Tuning an antibody against a PemK/MazF family toxin

The target is a type II toxin-antitoxin system PemK/MazF family toxin from Actinomycetes: MKDDYHPGDIVLVDLEPSVSGQQGGKRPALVLSASSFNNWPIGLVVIVPITSRDTGFAHHVRVGHDGGLDRPSWAMPEYMRSVTQRRIARLIAQADEATLLSVRVWVDRILGR

The starting binder is an antibody Fv: VH: EVQLVESGGGLVQPGKSLKLSCEASGFTFKRYHFHWVRQAPGRGLESVAYISLRKTTDKYADAVKGRFTVSRDNAKNLLFLQMNILKSEDTAMYYCARINAMFSYWGQGTMVTVSS VL: DIQMTQSPSSLPASLGDRVTINCQASQDIDDDVNWYQQKPGKAPKLLIYYTDGLVDGVPSRFSGSGSGRDSSFTISSLESEDIGSYYCQQEGDDPDTFGPGTKLEIK

The two are predicted to dock like this:
């Protein structure tokens, strides 16, 4: 589904393709990349993985009930990565603007900006 | 608490129209896509329609294409299903659902009976 | 539309049994399969997403597996609360389609 991914989208992504299928799983992730980049023919998107584990780290940004998921969840900016759009199973929801902005702040800090 | 409440069902003659509504509460409606799913009495589940959170993508089952239209009003937290040219095969309980891969919230349904 | 089949259509079983329900798609759907439980008079409830993802709060006795055209759903040790109908659903192509269902009954 080209042209369907925007910054702030929460998607289900295959980050660790299963060897057996029994231990594999799709994980939620926040789309970080701009819509224009997502439309490049190379078919990539930059995502930030989301965990349901409350680590207590200041740089893990709450996404849960106030950020577009129905349970407490946290975006982990230190694990940002590009993935092929073929790894995206589906669009789950869209995070609120405040959540996306908070993630961008931590990404900027990680990149020395 | 996530709640979805369908309304607008009833008894209707073949060839007529009916519009179903689904009122949502407990979450930010505009951030989600929605489904209409139906279940004929004693039968299994059948997807009917899908509308994305961006309003630019809607999809329909072959059995209802050209007759049914899904729409949403993000300001009022309402999802709609306009059903035209109803047939006896359309008799079913109609559910609105918010299905997010990892989560599934359904209303209790509204019954539509198409009969002479 | 992708056709989904399920077997068995009806499954009587005893408490504590291991129960397996199979689902087959008319074409390759990769691992885009969900499993739902429906209790009589209730709306369906999602148990397994994307072949083997367990929904939070769903007991660990439920599991799923498969790929391509074939998938399966397993209850490792049947409990009385597991009575109901079970449906597979594909999301590999639009529209999403459901299997015809399996009615699970405790003897």
């Amino acid at each position: 589904m080209k042209d369907d991914y925007h910054p702030g989208d929460i998607v289900l992504v295959d980050l660790e393709p299963s060897v057996s299928g029994q231990q594999g799983g799709k994980r939620p992730a926040l789309v970080l990349s701009a819509s224009s980049f997502n439309n490049w023919p190379i078919g990539l998107v930059v995502i930030v993985p989301i965990t349901s584990r409350d680590t207590g780290f200041a740089h893990h940004v709450r996404v849960g009930h106030d950020g577009g998921l129905d349970r407490p969840s946290w975006a982990m900016p230190e694990y940002m990565r590009s993935v092929t759009q073929r790894r995206i199973a589906r669009l789950i929801a869209q995070a609120d603007e405040a959540t996306l902005l908070s993630v961008r702040v931590w990404v900027d800090r990680i990149l020395g900006r | 608490e996530v709640q979805l409440v369908e309304s607008g069902g009833g008894l209707v003659q073949p060839g007529k129209s009916l519009k179903l509504s689904c009122e949502a509460s407990g979450f930010t409606f505009k951030r989600y896509h929605f489904h209409w799913v139906r279940q004929a009495p004693g039968r299994g589940l059948e997807s009917v329609a899908y509308i994305s959170l961006r309003k630019t993508t809607d999809k329909y089952a072959d059995a209802v294409k050209g007759r049914f239209t899904v729409s949403r009003d993000n300001a009022k937290n309402l999802l709609f299903l306009q059903m035209n040219i109803l047939k006896s095969e359309d008799t079913a309980m109609y559910y609105c659902a918010r299905i997010n891969a990892m989560f599934s919230y359904w209303g209790q349904g509204t019954m539509v009976t198409v009969s002479s | 539309d992708i056709q989904m089949t399920q077997s068995p259509s009806s499954l009587p079983a005893s408490l504590g049994d291991r129960v397996t329900i199979n689902c087959q798609a008319s074409q390759d759907i990769d691992d885009d399969v969900n499993w739902y439980q429906q209790k009589p008079g209730k709306a369906p409830k999602l148990l397994i997403y994307y072949t083997d993802g367990l929904v939070d709060g769903v007991p660990s006795r439920f599991s799923g597996s498969g790929s391509g055209r074939d998938s399966s759903f397993t209850i490792s040790s049947l409990e009385s609360e597991d009575i109901g109908s079970y449906y597979c659903q594909q999301e590999g192509d639009d529209p999403d389609t459901f299997g015809p269902g399996t009615k699970l009954e405790i003897k």

The site includes the target's A89 to Q94 strand, nearby L12 and K26, and the G68 to R71 loop. The heavy chain covers much of the strand and loop, while light-chain acids pair with target K26, R71 and R90. Numbering is sequential along each chain. All structures and outcomes here are computed rather than measured, so read every effect on binding as a prediction.

Q: What does heavy-chain R31N + H33M do to the starting design?

A: It comes out ahead in the prediction and becomes the running best. N31 keeps the backbone pairing with target Q94 and adds hydrogen bonds to that backbone and to D96. M33 spreads across target L91, I92 and A93, where histidine meets only I92. Either replacement could account for the gain.

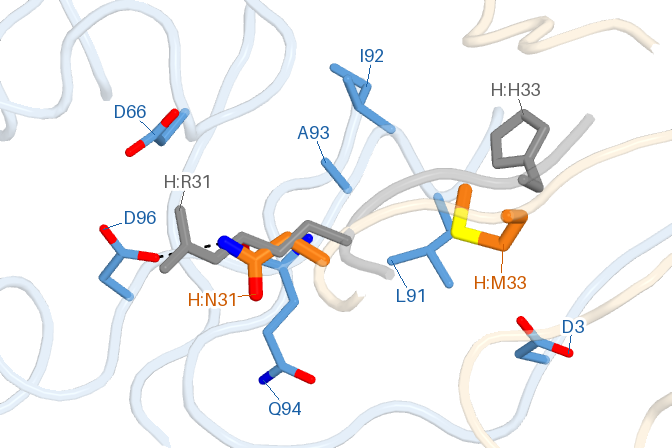
Heavy-chain R31N + H33M near target L91 to Q94 and D96, with old side chains gray, new ones orange and target residues blue. Each close-up shows one of several predicted models, with close polar atoms joined by dashes; the discussion ignores those that don't recur across predictions.

Q: How does heavy-chain Y32K + L53K fare?

A: It is computed to be strongly unfavorable. No reliable bound arrangement emerges, so the new contacts are unknown. In the running best, Y32 lies against target G68 and A93, and L53 against L91 and Q94, uncharged surfaces that probably suit lysine poorly.

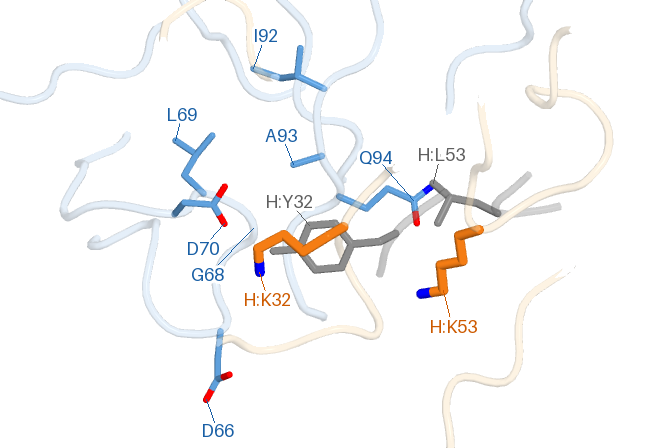
Heavy-chain Y32K + L53K with target G68, A93 and Q94.

Q: What about heavy-chain M33H + light-chain E91Q?

A: The pair is predicted to stabilize the complex and is carried forward. The restored histidine trades methionine's broader contact for a hydrogen bond to the target's L91 backbone. Q91 hydrogen-bonds to target R90 in place of glutamate's salt bridge, and light-chain D32 now supplies the opposite charge. Neither replacement can be credited alone.

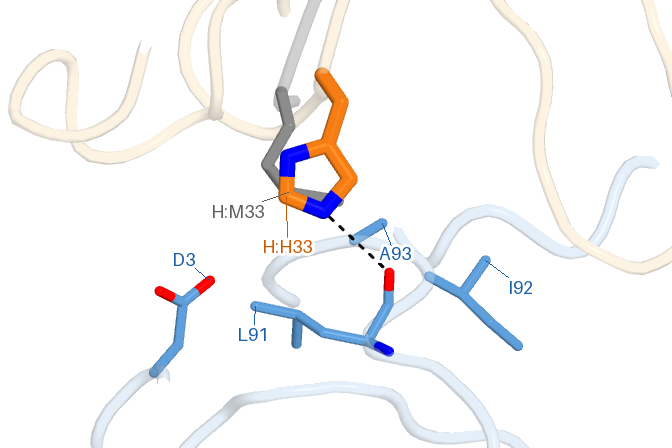
Heavy-chain M33H beside target L91, I92 and A93.

Q: What happens when heavy-chain Y32F + light-chain Y50F removes two hydroxyls?

A: This is expected to enhance affinity, giving a new running best. F32 gives up hydrogen bonds to the target backbone at H65 and G68 but stays against G68 and A93. F50 keeps target L12, K26 and A89 and adds R90. Elsewhere, heavy-chain T28 bonds to target D96 and light-chain D31 pairs with target K26. The rings seem to matter more than their hydroxyls.

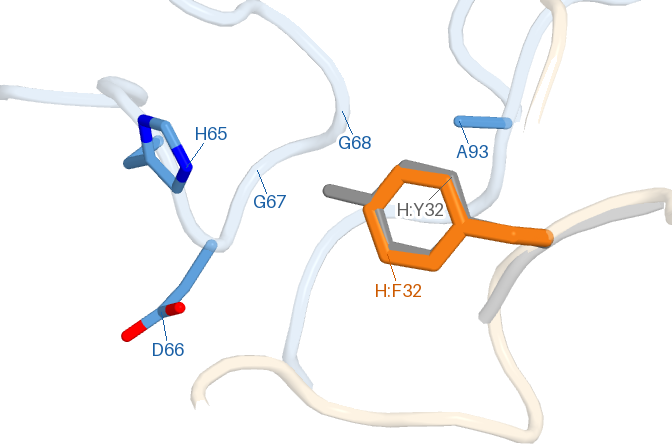
Heavy-chain Y32F among target H65, G68 and A93.

Q: What comes of heavy-chain H33D + T57E?

A: The design comes out far behind in the prediction. D33 loses histidine's contact and hydrogen bond with target L91, while position 57 has no lasting contact before or after. Aspartate may be too short, and costly to shield from water beside this hydrophobic stretch.

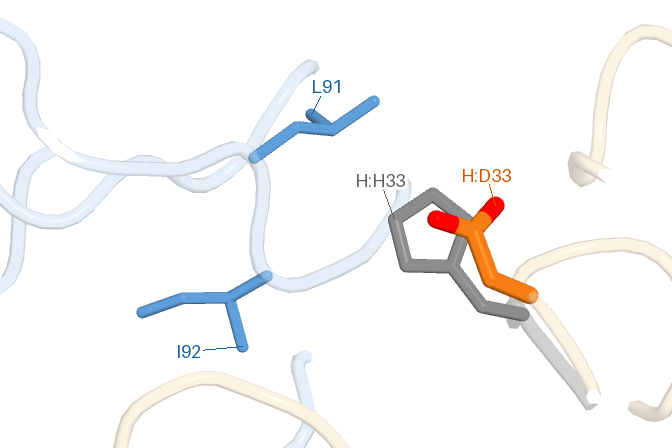
Heavy-chain H33D next to target L91 and I92.

Q: How does heavy-chain I99D + N100T compare?

A: It is level in the prediction, so the running best stays. T100 preserves asparagine's hydrogen bond to the target's G68 backbone and leans on G68 instead of I92. Position 99 goes from no stable contact to grazing target I92. A small polar side chain at 100 may be enough.

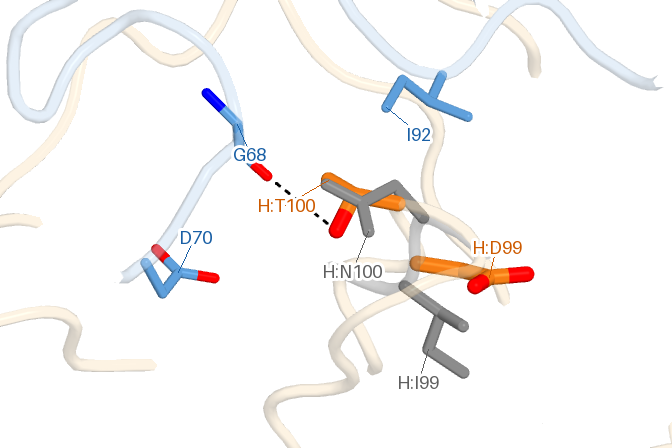
Heavy-chain I99D + N100T with target G68, D70 and I92.

Q: And heavy-chain N100D + light-chain D31P?

A: These are predicted to destabilize the complex greatly. D100 loses the bond to target G68, plausibly because aspartate lacks asparagine's hydrogen-bond donor. Proline removes the salt bridge to target K26, so both losses may contribute.

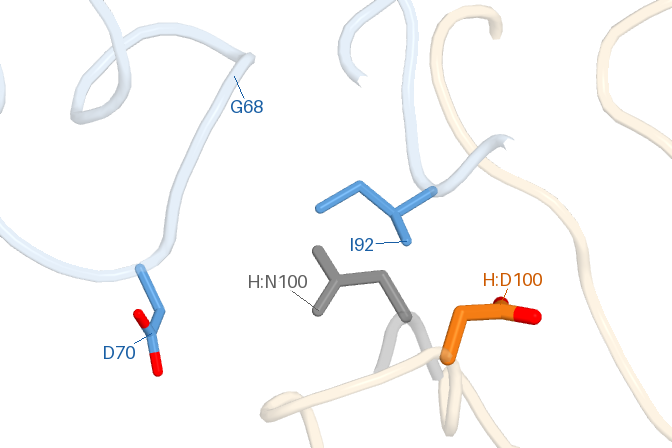
Heavy-chain N100D near target G68, D70 and I92.

Q: What is the effect of heavy-chain F103M + light-chain G53N?

A: It is computed to be roughly neutral and is not kept. M103 retains target D70 but lets go of L69, and N53 only brushes target G24 and G25, where glycine has no steady partner. Light-chain Q91 loses its hydrogen bond to target R90 as light-chain D56 gains one to target D70, perhaps an even trade.

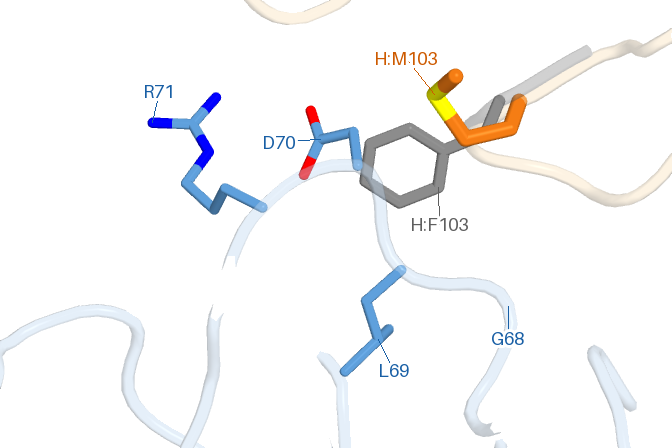
Heavy-chain F103M along target G68 to R71.

Q: Where does heavy-chain M102Y + light-chain F50Y land?

A: It lands far behind in the prediction. Y102 keeps target P28 but exchanges L12 for L69, suggesting that flexible methionine fits this hydrophobic spot better than a bulky ring. Y50 has the same neighbors as phenylalanine, although light-chain D31 loses its salt bridge to target K26.

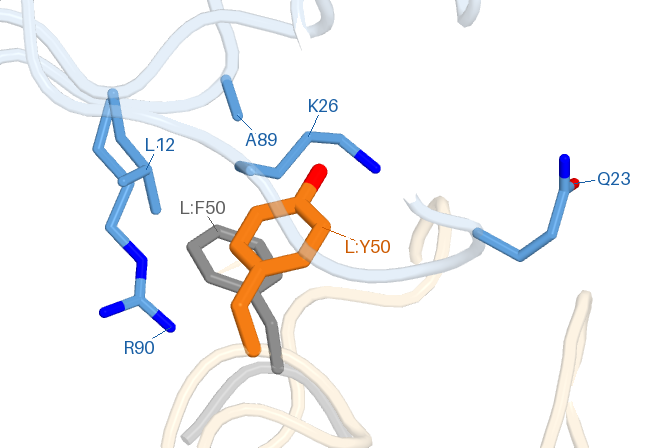
Light-chain F50Y with target L12, K26, A89 and R90.

Q: What if the pairing is heavy-chain F103L + light-chain F50Y?

A: This design is expected to reduce affinity. L103 still meets target L69 and D70, and Y50 also keeps its partners, so direct contacts explain little. The bridge from light-chain D31 to target K26 disappears again, though the starting design shows it can coexist with tyrosine.

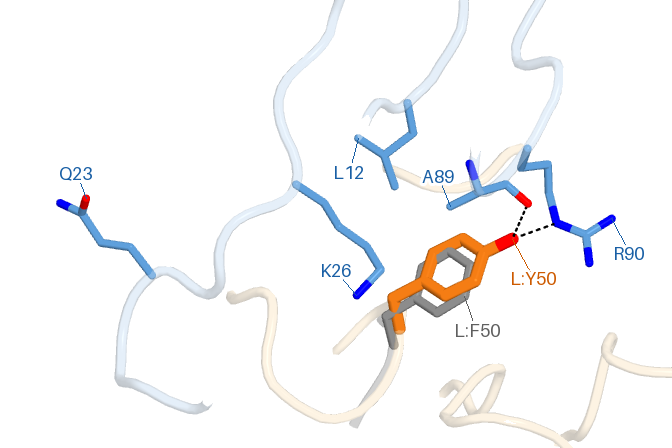
Light-chain F50Y amid target L12, Q23, K26, A89 and R90.

Q: How does heavy-chain G26V + light-chain D56K do?

A: It is computed to be highly unfavorable. D56 forms a salt bridge with target R71, whereas lysine puts a positive charge beside that arginine, making repulsion a likely cause. V26 loses only glycine's faint contact with target H65 and D66, but might also strain its own loop.

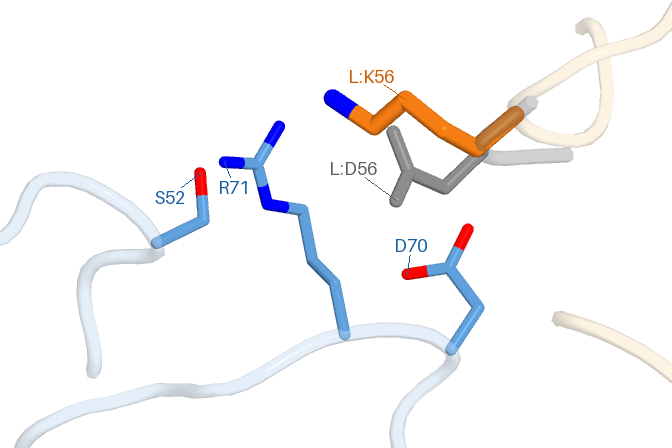
Light-chain D56K beside target D70 and R71.

Q: What does heavy-chain F103W + light-chain D56T bring?

A: Predicted affinity is about unchanged, and the running best stands. W103 adds target G68 to L69 and D70. T56 still touches target R71, without the salt bridge. Either that bridge is dispensable or the larger ring compensates.

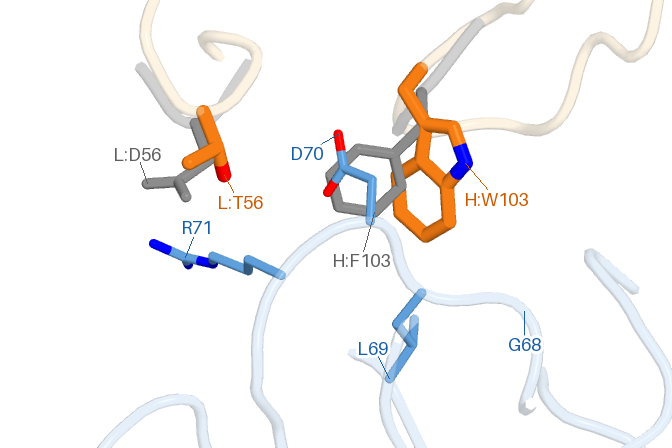
Heavy-chain F103W + light-chain D56T along target G68 to R71.

Q: What follows from heavy-chain L53V + light-chain F50V?

A: Affinity is expected to fall sharply. V53 loses leucine's hold on target L91 and A93 and merely skims Q94. V50 keeps target K26 and A89 but loses L12 and R90. Valine is hydrophobic but appears too short to cover these patches.

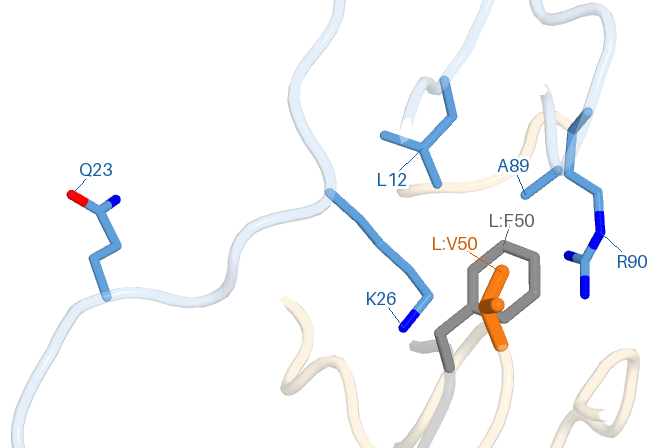
Light-chain F50V facing target L12, K26, A89 and R90.

Q: How about heavy-chain N31K + N100T?

A: The prediction puts it far behind, with no dependable structure to inspect. Since N100T is tolerated alongside I99D, suspicion falls on lysine disrupting N31's hydrogen bonds to target Q94 and D96. Charge alone is an unlikely explanation, as the starting design docks with arginine here.

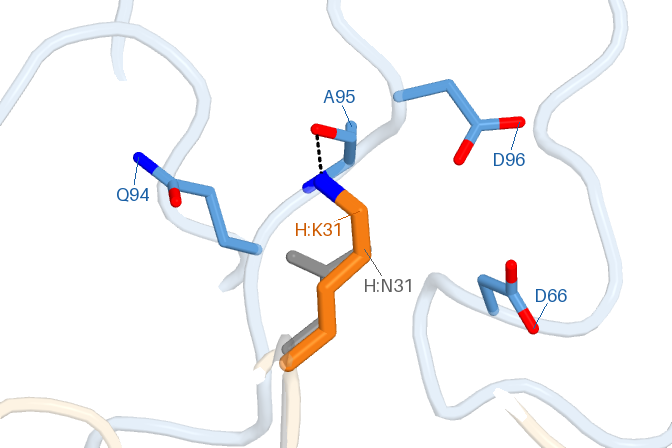
Heavy-chain N31K near target D66, Q94 and D96.

Q: What is the result of heavy-chain N31H + Y105E?

A: The replacements are predicted to destabilize the complex. H31 keeps the bonds to target Q94 but touches D96 without hydrogen bonding. E105 loses tyrosine's contact with target D70, possibly because the two acids repel.

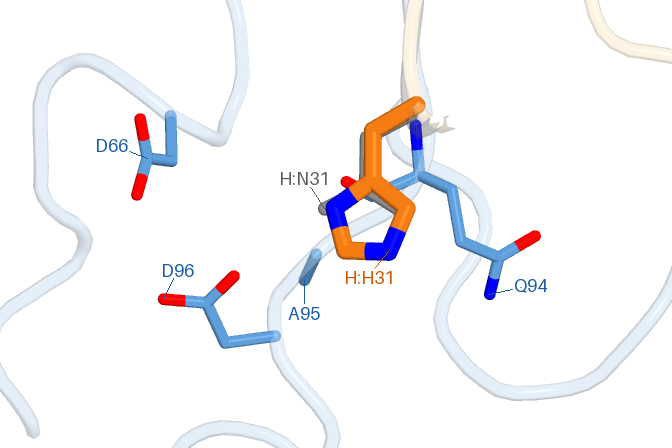
Heavy-chain N31H with target Q94, A95 and D96.

Q: How does heavy-chain R54K + N100L turn out?

A: It is computed to be very unfavorable, and the binder cannot be placed with confidence. Lysine may fail to reproduce arginine's contacts with target D9, H6 and the D4 backbone. Leucine's side chain cannot hydrogen-bond to target G68. Either change could be responsible.

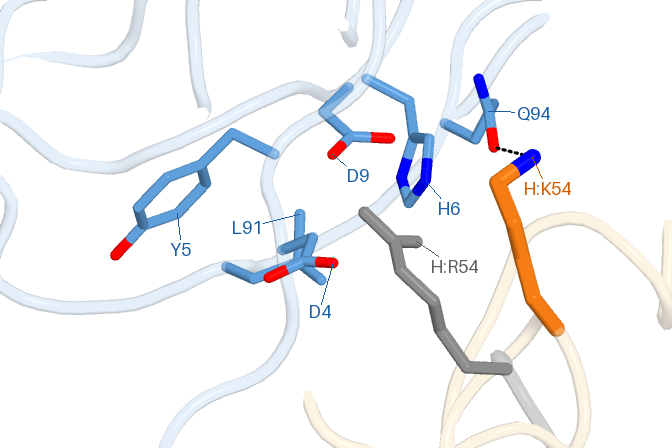
Heavy-chain R54K near target D4, H6 and D9.

The best design overall carries heavy-chain R31N + Y32F and light-chain Y50F + E91Q, with heavy-chain H33 restored: VH: EVQLVESGGGLVQPGKSLKLSCEASGFTFKNFHFHWVRQAPGRGLESVAYISLRKTTDKYADAVKGRFTVSRDNAKNLLFLQMNILKSEDTAMYYCARINAMFSYWGQGTMVTVSS VL: DIQMTQSPSSLPASLGDRVTINCQASQDIDDDVNWYQQKPGKAPKLLIYFTDGLVDGVPSRFSGSGSGRDSSFTISSLESEDIGSYYCQQQGDDPDTFGPGTKLEIK

It comes out far ahead of the start in the prediction, with moderate confidence in the modeled interface.

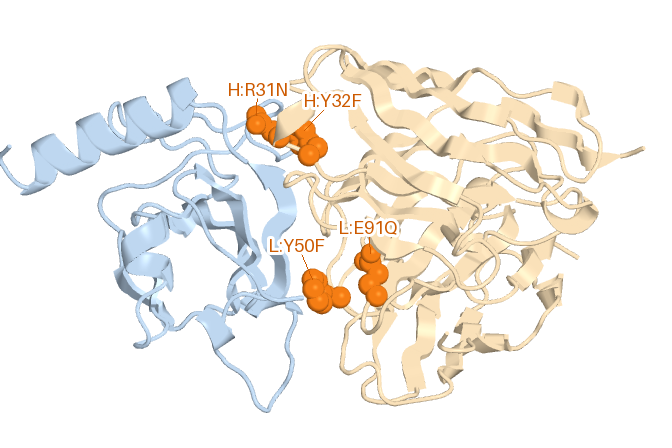
The whole final complex, with the target pale blue, the binder pale orange and side chains that differ from the start as orange spheres.

The replacements come in pairs, so what this target wants at any one position is an inference. The predictions favor hydrogen bonds to its exposed backbone: heavy-chain N31 at target Q94, heavy-chain H33 at target L91, and asparagine or threonine at heavy-chain 100 for target G68. They also favor nonpolar side chains with enough reach, namely phenylalanine at heavy-chain 32 and light-chain 50, leucine at heavy-chain 53 and methionine at heavy-chain 102. Heavy-chain 103 appears to accept several large hydrophobic residues.

Around these, the favored design matches charges: heavy-chain R54 and R98 meet target D9 and D70, while light-chain D31, D32 and D56 meet target K26, R90 and R71, with neutral light-chain Q91 also bonding to R90. The predictions argue against like charges beside target R71 or D70, lysine or short valine on the hydrophobic patches, and aspartate in place of the side chains that bond to the target's backbone.